Biochemist: The target is a type II toxin-antitoxin system HicA family toxin from Eubacteriales.

Target sequence: MISSYSDLDRVCKALGLEKKPVKKGHIWKGFANGKYVWIVVHHNNDGRNIPTGTFRQYVRKLGFNNPEEYFNFLKNL

Starting minibinder: GGEGPTISEKEAKQMIKSARKTVRKMRKQGASPKAMLRTVDSMEDSVIDKYQGDPKISVKTALAASDVDDALAAMQDELEAELAAQ

Structure prediction before any mutation:
């Protein structure tokens, strides 16, 4: 399955993370999934797909156990 | 108090260069894409485990760690494409 930056934005908002602007993008940070998490998103083109390796890192950094858990969370938004 | 973990931009570039060198060496030695992926995955685990989850991490360190993560992700994408082409 493939996720867009728009999907990621929805997930991070729903997790209650804070969005903080930085030079060429933004950071999402806060407490989620039982731990403090943060990710850096360099460019935010809402319709663009996240590269597979980068997506896998985001899933892990946000505290999801695997991509299926992420997509289940996204589906129920 | 105290500071959380830190990494400079220069240290991040050195980590990226070292990771690329390791994979290049493995290729010359005949390692499979799957073996190289496992190695890059291990490097990623180490970076994430060291810098993720600490609320005291600075924005500067978070950005530098993200640069390392981005490079490792690109290497993983390349190796996954090689594996799929087999």
């Amino acid at each position: 399955m493939i996720s867009s930056y728009s999907d990621l934005d929805r997930v991070c908002k729903a997790l209650g993370l804070e969005k903080k602007p930085v030079k060429k993008g933004h950071i999402w940070k806060g407490f989620a999934n039982g731990k403090y998490v943060w990710i850096v998103v360099h460019h935010n083109n809402d319709g663009r797909n996240i590269p597979t390796g980068t997506f896998r890192q985001y899933v892990r950094k946000l505290g999801f156990n695997n991509p299926e858990e992420y997509f289940n969370f996204l589906k129920n938004l | 108090g105290g500071e959380g973990p830190t990494i400079s931009e220069k240290e991040a570039k050195q980590m990226i260069k070292s990771a690329r060198k390791t994979v290049r060496k493995m290729r010359k030695q005949g390692a499979s894409p799957k073996a190289m992926l496992r190695t890059v995955d291990s490097m990623e685990d180490s970076v994430i485990d060291k810098y993720q989850g600490d609320p005291k991490i600075s924005v500067k360190t978070a950005l530098a760690a993200s640069d390392v993560d981005d490079a490792l992700a690109a290497m993983q994408d390349e190796l996954e494409a090689e594996l799929a082409a087999q």

Structural biologist: Every structure here, and every gain, loss or tie, is computed rather than measured.

Biochemist: In the binder's helix 3, D69 lies against target Q57, hydrogen-bonds to it through the backbone and forms a salt bridge with target K61. Does D69L weaken the interaction?

Structural biologist: Yes, it is predicted to, so the starting design remains the incumbent. The variant cannot be placed on the target with confidence, leaving no new contacts to interpret. Losing the charge that pairs with K61 is a plausible cause.

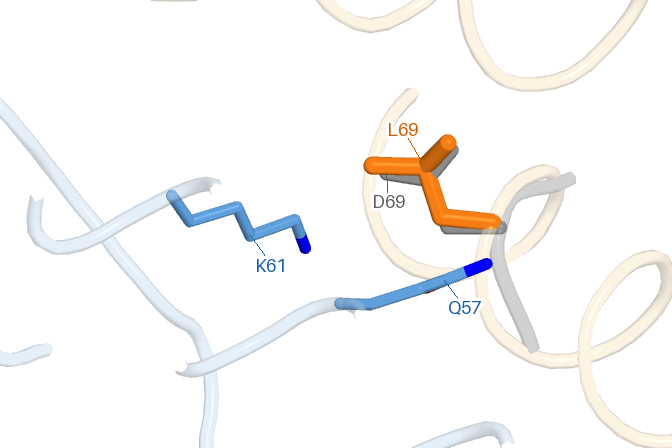
D69L beside target Q57 and K61, with the old side chain gray, the new one orange and target residues blue. Here and below, any dashes link polar atoms that lie close in one sampled model; the description keeps to bonds found in a majority of the models.

Biochemist: Binder D45, in helix 2, pairs with target R60, while V59, in helix 3, grazes target K20, V22 and I27. Hypothetically, would D45N+V59E make binding worse or better?

Structural biologist: Better, by prediction, and both mutations enter the incumbent. N45 hydrogen-bonds to R60 and rests against it. E59 forms a salt bridge with K20 and contacts I27, although binder Y51 loses its backbone hydrogen bond to target W38. The new charge pair may help, but neither mutation is tested alone.

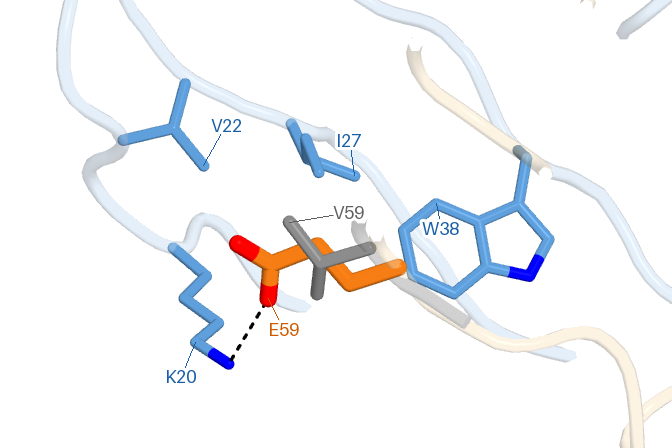
V59E with target K20, V22, I27 and W38.

Biochemist: Binder A62, in helix 3, touches only target W38. If I drop A62M from the panel, do I miss a better binder?

Structural biologist: Yes, keep it: predicted binding improves greatly, and it becomes the incumbent. M62 reaches across target I27, K29 and W38. Binder A65 now meets W38 too, and the Y51 backbone bond returns. A larger nonpolar side chain probably covers strand surface that alanine leaves open.

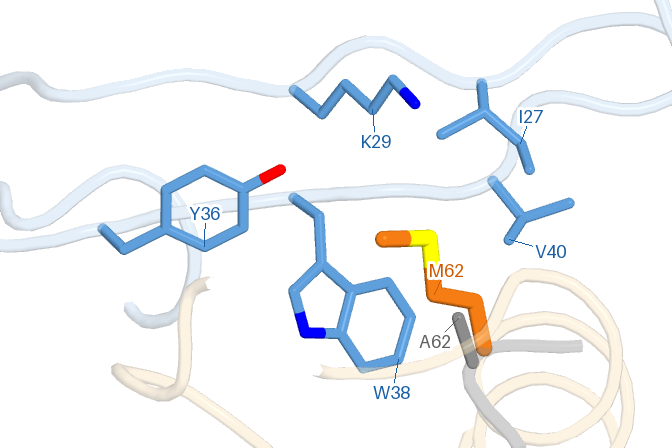
A62M with target I27, K29, Y36, W38 and V40.

Biochemist: With binder M62 lying on target I27, K29 and W38, is M62E expected to keep, gain or lose binding?

Structural biologist: It is expected to lose binding, so methionine stays. E62 still touches I27 and W38 and even makes a salt bridge with K29. I infer that this pairing cannot repay the cost of stripping water from a carboxylate beside nonpolar side chains.

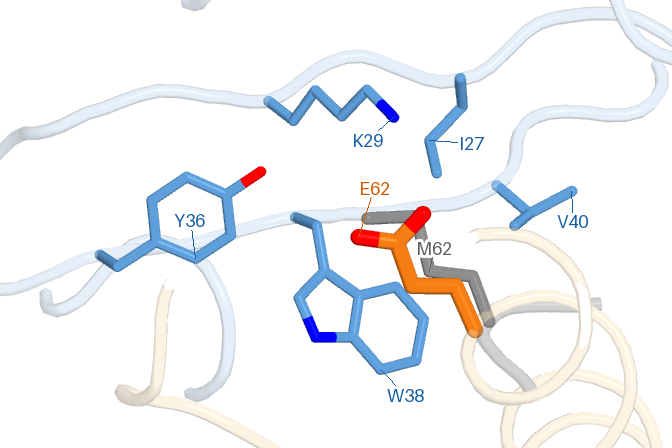
M62E with target I27, K29, Y36, W38 and V40.

Biochemist: Binder Q76, in helix 3, only brushes target G53. Is it correct that Q76A outperforms the incumbent?

Structural biologist: No, the two are predicted to be on par, and Q76 stays. A76 makes no lasting contact, while binder I48 replaces E44 in resting against target Q57. The glutamine seems to contribute little.

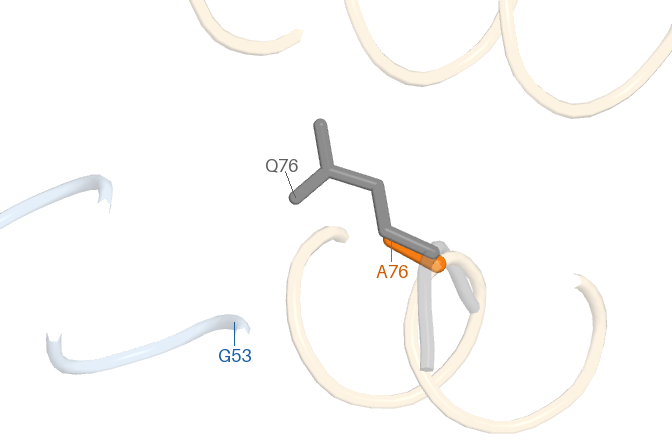
Q76A near target G53.

Biochemist: Back to binder M62 and its contacts with target I27, K29 and W38. Does M62I weaken the interaction?

Structural biologist: No, the modelled interaction is essentially unaffected, and the incumbent keeps M62. Isoleucine retains I27 and W38 but not K29, and binder D69 stops leaning on target Q57. Taken with alanine and glutamate, this suggests that nonpolar bulk against I27 and W38 matters more than reaching K29.

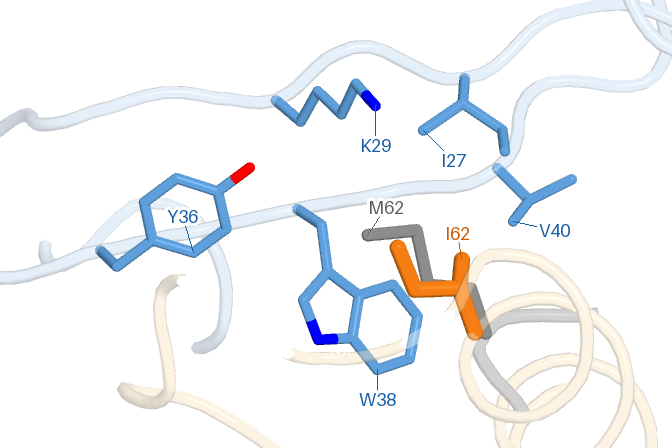
M62I with target I27, K29, Y36, W38 and V40.

Biochemist: In the binder loop between helices 2 and 3, D54 skims target Y36 and I57 rests on target W38. Would D54R+I57F make binding worse or better?

Structural biologist: Neither, in the prediction, so the pair is not adopted. R54 only skims Y36 and W38, and F57 has just a glancing contact with W38. Binder P55, E59 and A65 lose contact with target F31, I27 and W38, respectively, while binder E44 gains a salt bridge with target R60. The larger side chains apparently find nothing more to grip.

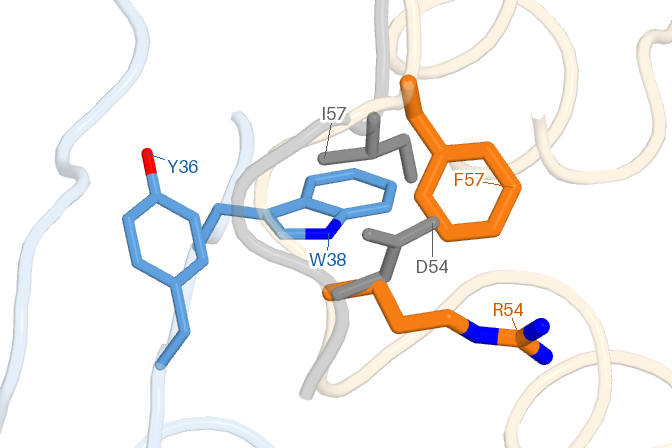
D54R+I57F with target Y36 and W38.

Biochemist: I'm tempted to skip D54L, since binder D54 hardly reaches target Y36. Would I miss a better binder?

Structural biologist: No, it is predicted to bind about the same, and D54 stays. L54 merely grazes Y36 and W38. Binder P55 slips off target F31, and I57 and A65 off W38, without evident cost. Position 54 seems too peripheral for its chemistry to matter much.

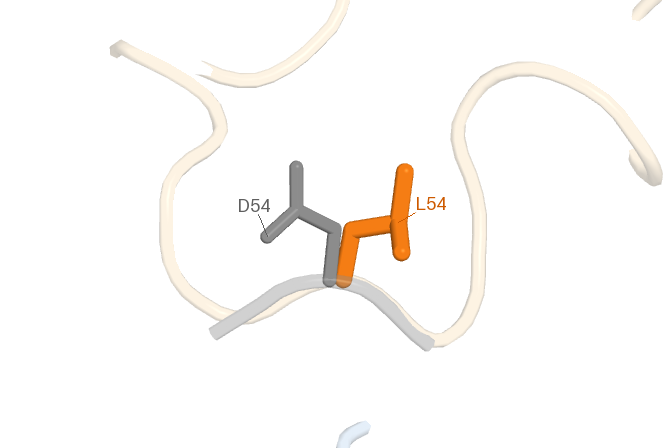
D54L, with no target residue close enough to be drawn.

Biochemist: Binder L63, in helix 3, sits against target I27 and V40. Should I expect L63W to keep, gain or lose binding?

Structural biologist: Expect a large loss; leucine stays. W63 touches target V22, K24 and I27 but leaves V40. Binder E59 shifts as well, giving up V22, lying against target K20 and adding a salt bridge with target K29. The indole is probably too bulky for leucine's place by V40, so more hydrophobic surface does not mean a better fit.

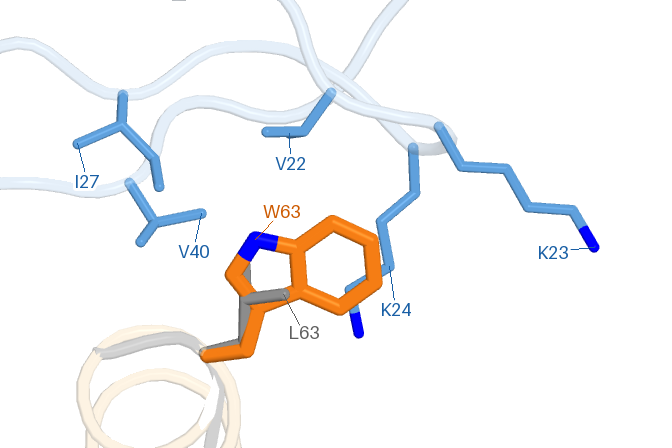
L63W with target V22, K23, K24, I27 and V40.

Biochemist: Binder Q52, in the loop, hydrogen-bonds to the backbone of target W38 and lies against W38 and K61. Is it correct that Q52F beats the incumbent?

Structural biologist: No, it is predicted to fall far short, and is rejected. F52 still touches both residues, but its ring cannot make that hydrogen bond. Also gone are binder Y51's backbone bond to W38, I48's contact with K61 and D49's salt bridge with target R60. Glutamine's amide likely anchors this stretch to the target strand.

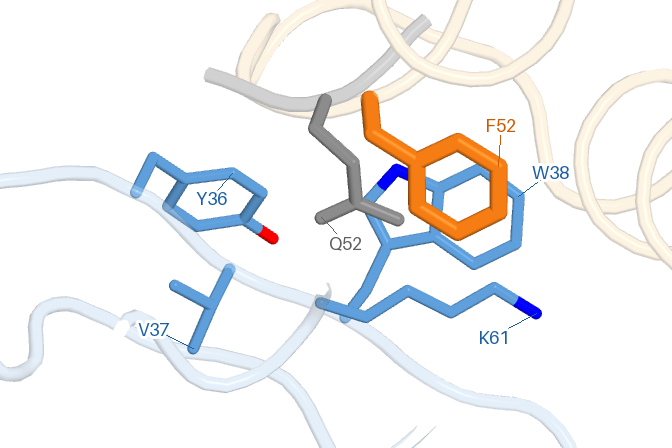
Q52F with target Y36, V37, W38 and K61.

Biochemist: Binder D49, in helix 2, makes that salt bridge with target R60. Does D49Q weaken the interaction?

Structural biologist: No, the computed interaction is about the same, and the incumbent stands. Q49 has no stable contact and binder N45 no longer rests on R60, but binder D41 and E44 both form salt bridges with it. R60 seems able to change acidic partners, which would make D49 dispensable.

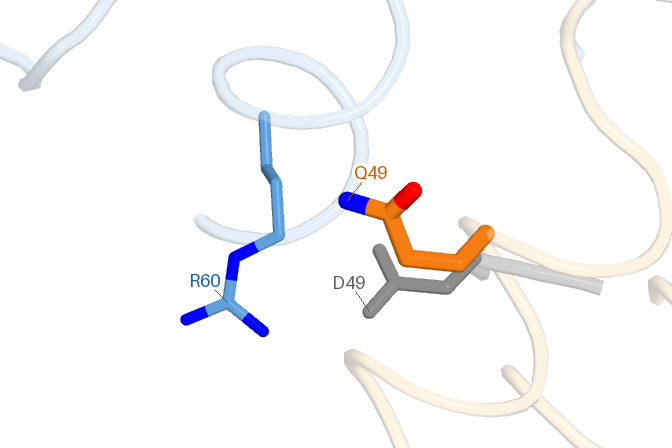
D49Q near target R60.

Biochemist: Consider binder Q52 again, bonded to the target W38 backbone and touching W38 and K61. Would Q52Y be worse or better?

Structural biologist: Much worse, by prediction, so glutamine stays. Y52 touches both residues and hydrogen-bonds to K61, but the bond to the W38 backbone is lost. Binder N45 and D49 lose their packing and charge pairing with target R60, which picks up E44, and I48 leaves K61. Both aromatics point to a need for that particular backbone bond, or for a slimmer side chain.

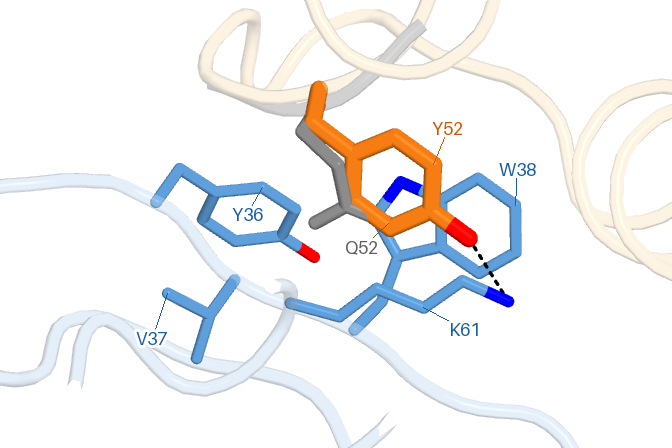
Q52Y with target Y36, V37, W38 and K61.

Biochemist: Binder Y51, in helix 2, bonds through its backbone to target W38, and L63 contacts target I27 and V40. Would dropping Y51E+L63R mean missing a better binder?

Structural biologist: No, drop it: predicted binding declines sharply, and no reliable arrangement of the complex emerges. Arginine would bring bulk and charge to a nonpolar spot that already disfavors tryptophan. Still, Y51E could also be responsible, and this variant cannot separate them.

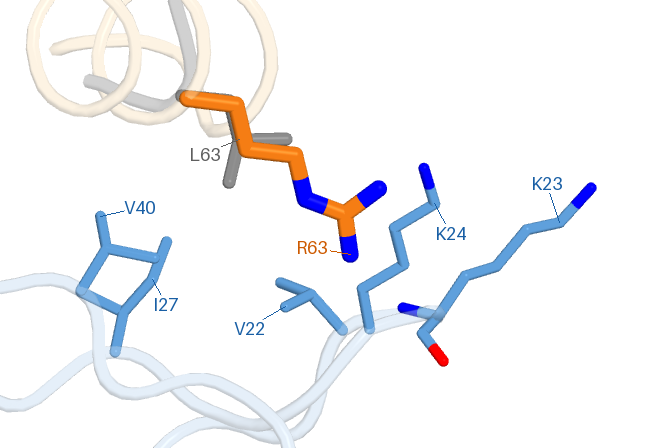
L63R laid onto the earlier design's pose, with target V22, K23, K24, I27 and V40.

Biochemist: Binder A73, in helix 3, rests on target G53. Is A73S likely to keep, gain or lose binding?

Structural biologist: It is predicted to gain, and becomes the incumbent. S73 stays against G53 while hydrogen-bonding to its backbone and to target Q57. Binder D70 now bonds to Q57 as well, whereas E44 lets go of it and D69 loses its backbone bond to it. Serine is probably small enough for this close approach, with a hydroxyl that satisfies nearby polar groups.

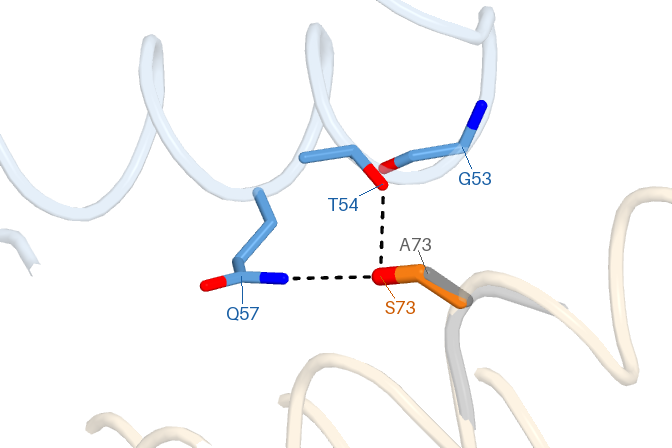
A73S with target G53, T54 and Q57.

Biochemist: Binder D70, in helix 3, now hydrogen-bonds to target Q57. Is it correct that D70E outperforms the incumbent?

Structural biologist: No, it underperforms in the prediction, so D70 stays. E70 bonds to target H42 instead, and binder D69 regains its backbone bond to Q57. Since the charge is unchanged, the extra length may disturb the hydrogen bonding around Q57.

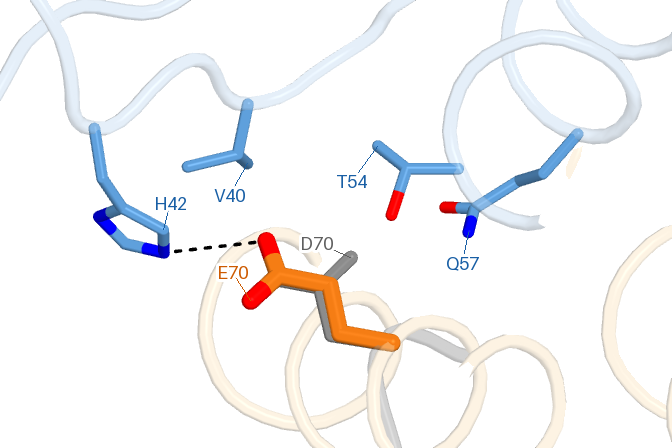
D70E with target V40, H42, T54 and Q57.

Biochemist: Binder D41, in helix 2, has no consistent contact with the target. Does D41L weaken the interaction?

Structural biologist: No, predicted binding is essentially unaffected, and the mutation is not kept. L41 just brushes target R56, and binder I48 gains contact with target Q57. This position probably lies too far out for leucine to bury much surface.

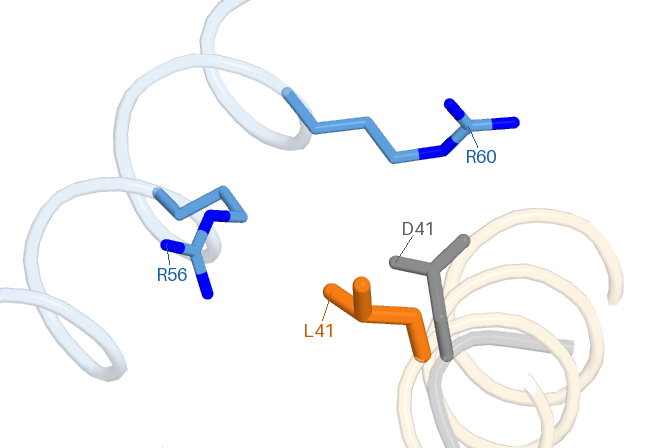
D41L with target R56 and R60.

Biochemist: Binder I48, in helix 2, lies against target R60 and K61. E59 pairs with target K20 and touches V22 and I27. Would I48L+E59I be worse or better?

Structural biologist: Worse, as modelled, and neither is carried forward. L48 keeps R60 but loses K61. I59 contacts target K20, I27 and K29, without a salt bridge. Binder L63 gains contact with I27, and N45 stops resting on R60. Losing either the K61 contact or the K20 charge pair could explain the decline.

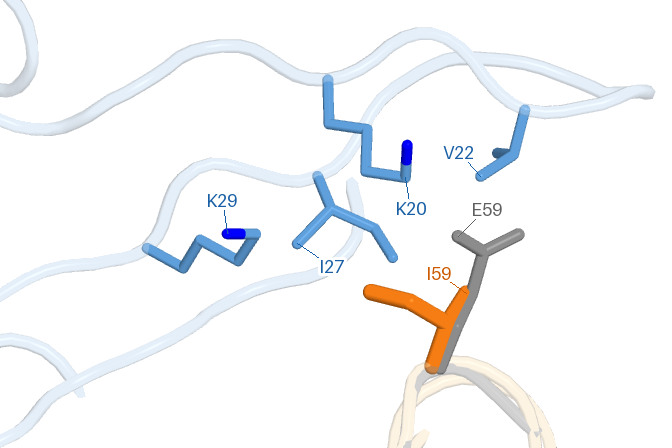
E59I with target K20, V22, I27 and K29.

Biochemist: In the binder's helix 3, D70 hydrogen-bonds to target Q57, and D77 to the backbone of target G53. If I leave out D70N+D77S, do I miss a better binder?

Structural biologist: No, binding is predicted to decline, and the incumbent holds. N70 turns to target H42, S77 makes no persistent contact, and binder D69 recovers its backbone bond to Q57. The switch at 70 resembles that of D70E, but the lost G53 bond could matter just as much.

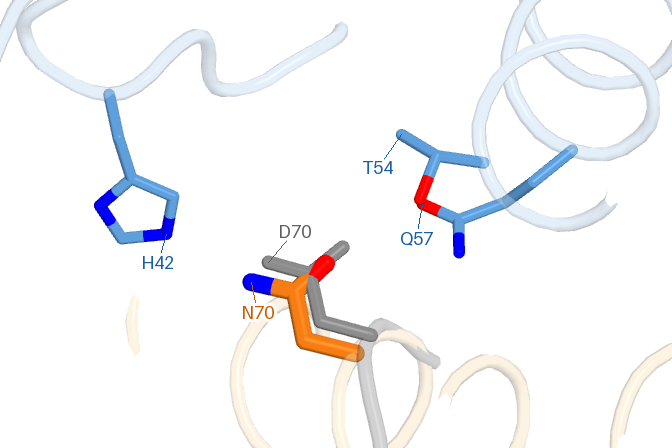
D70N with target H42, T54 and Q57.

Biochemist: Which design comes out best overall?

Structural biologist: The one carrying D45N+V59E+A62M+A73S. It is predicted to bind far better than the start, with a confidently modelled interface.

Final sequence: GGEGPTISEKEAKQMIKSARKTVRKMRKQGASPKAMLRTVDSMENSVIDKYQGDPKISEKTMLAASDVDDALSAMQDELEAELAAQ

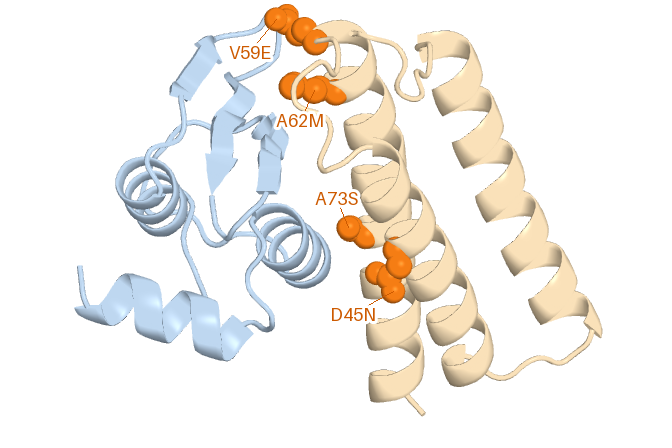
The whole final complex, with the target pale blue, the binder pale orange and side chains that differ from the start as orange spheres.

Biochemist: What does this target want from a binder?

Structural biologist: On the target's strands, the predictions favor methionine or isoleucine at binder position 62, covering I27 and W38, and leucine at 63 against V40. They favor glutamine at binder 52, bonding to the W38 backbone. Along the target's helix, they favor a small hydroxyl at binder 73 for G53 and Q57, aspartate at 70 for Q57, and aspartate over leucine at 69, opposite K61.

Binder N45, I48, E59 and D77 belong to the favored interface too, though their support comes only from paired mutations. Binder positions 41, 49, 54 and 76 tolerate the changes tried, without predicted gain. The predictions argue against aromatics at binder 52, tryptophan at 63 and glutamate at 62 or 70, even when the replacement offers a new hydrogen bond, salt bridge or contact of its own.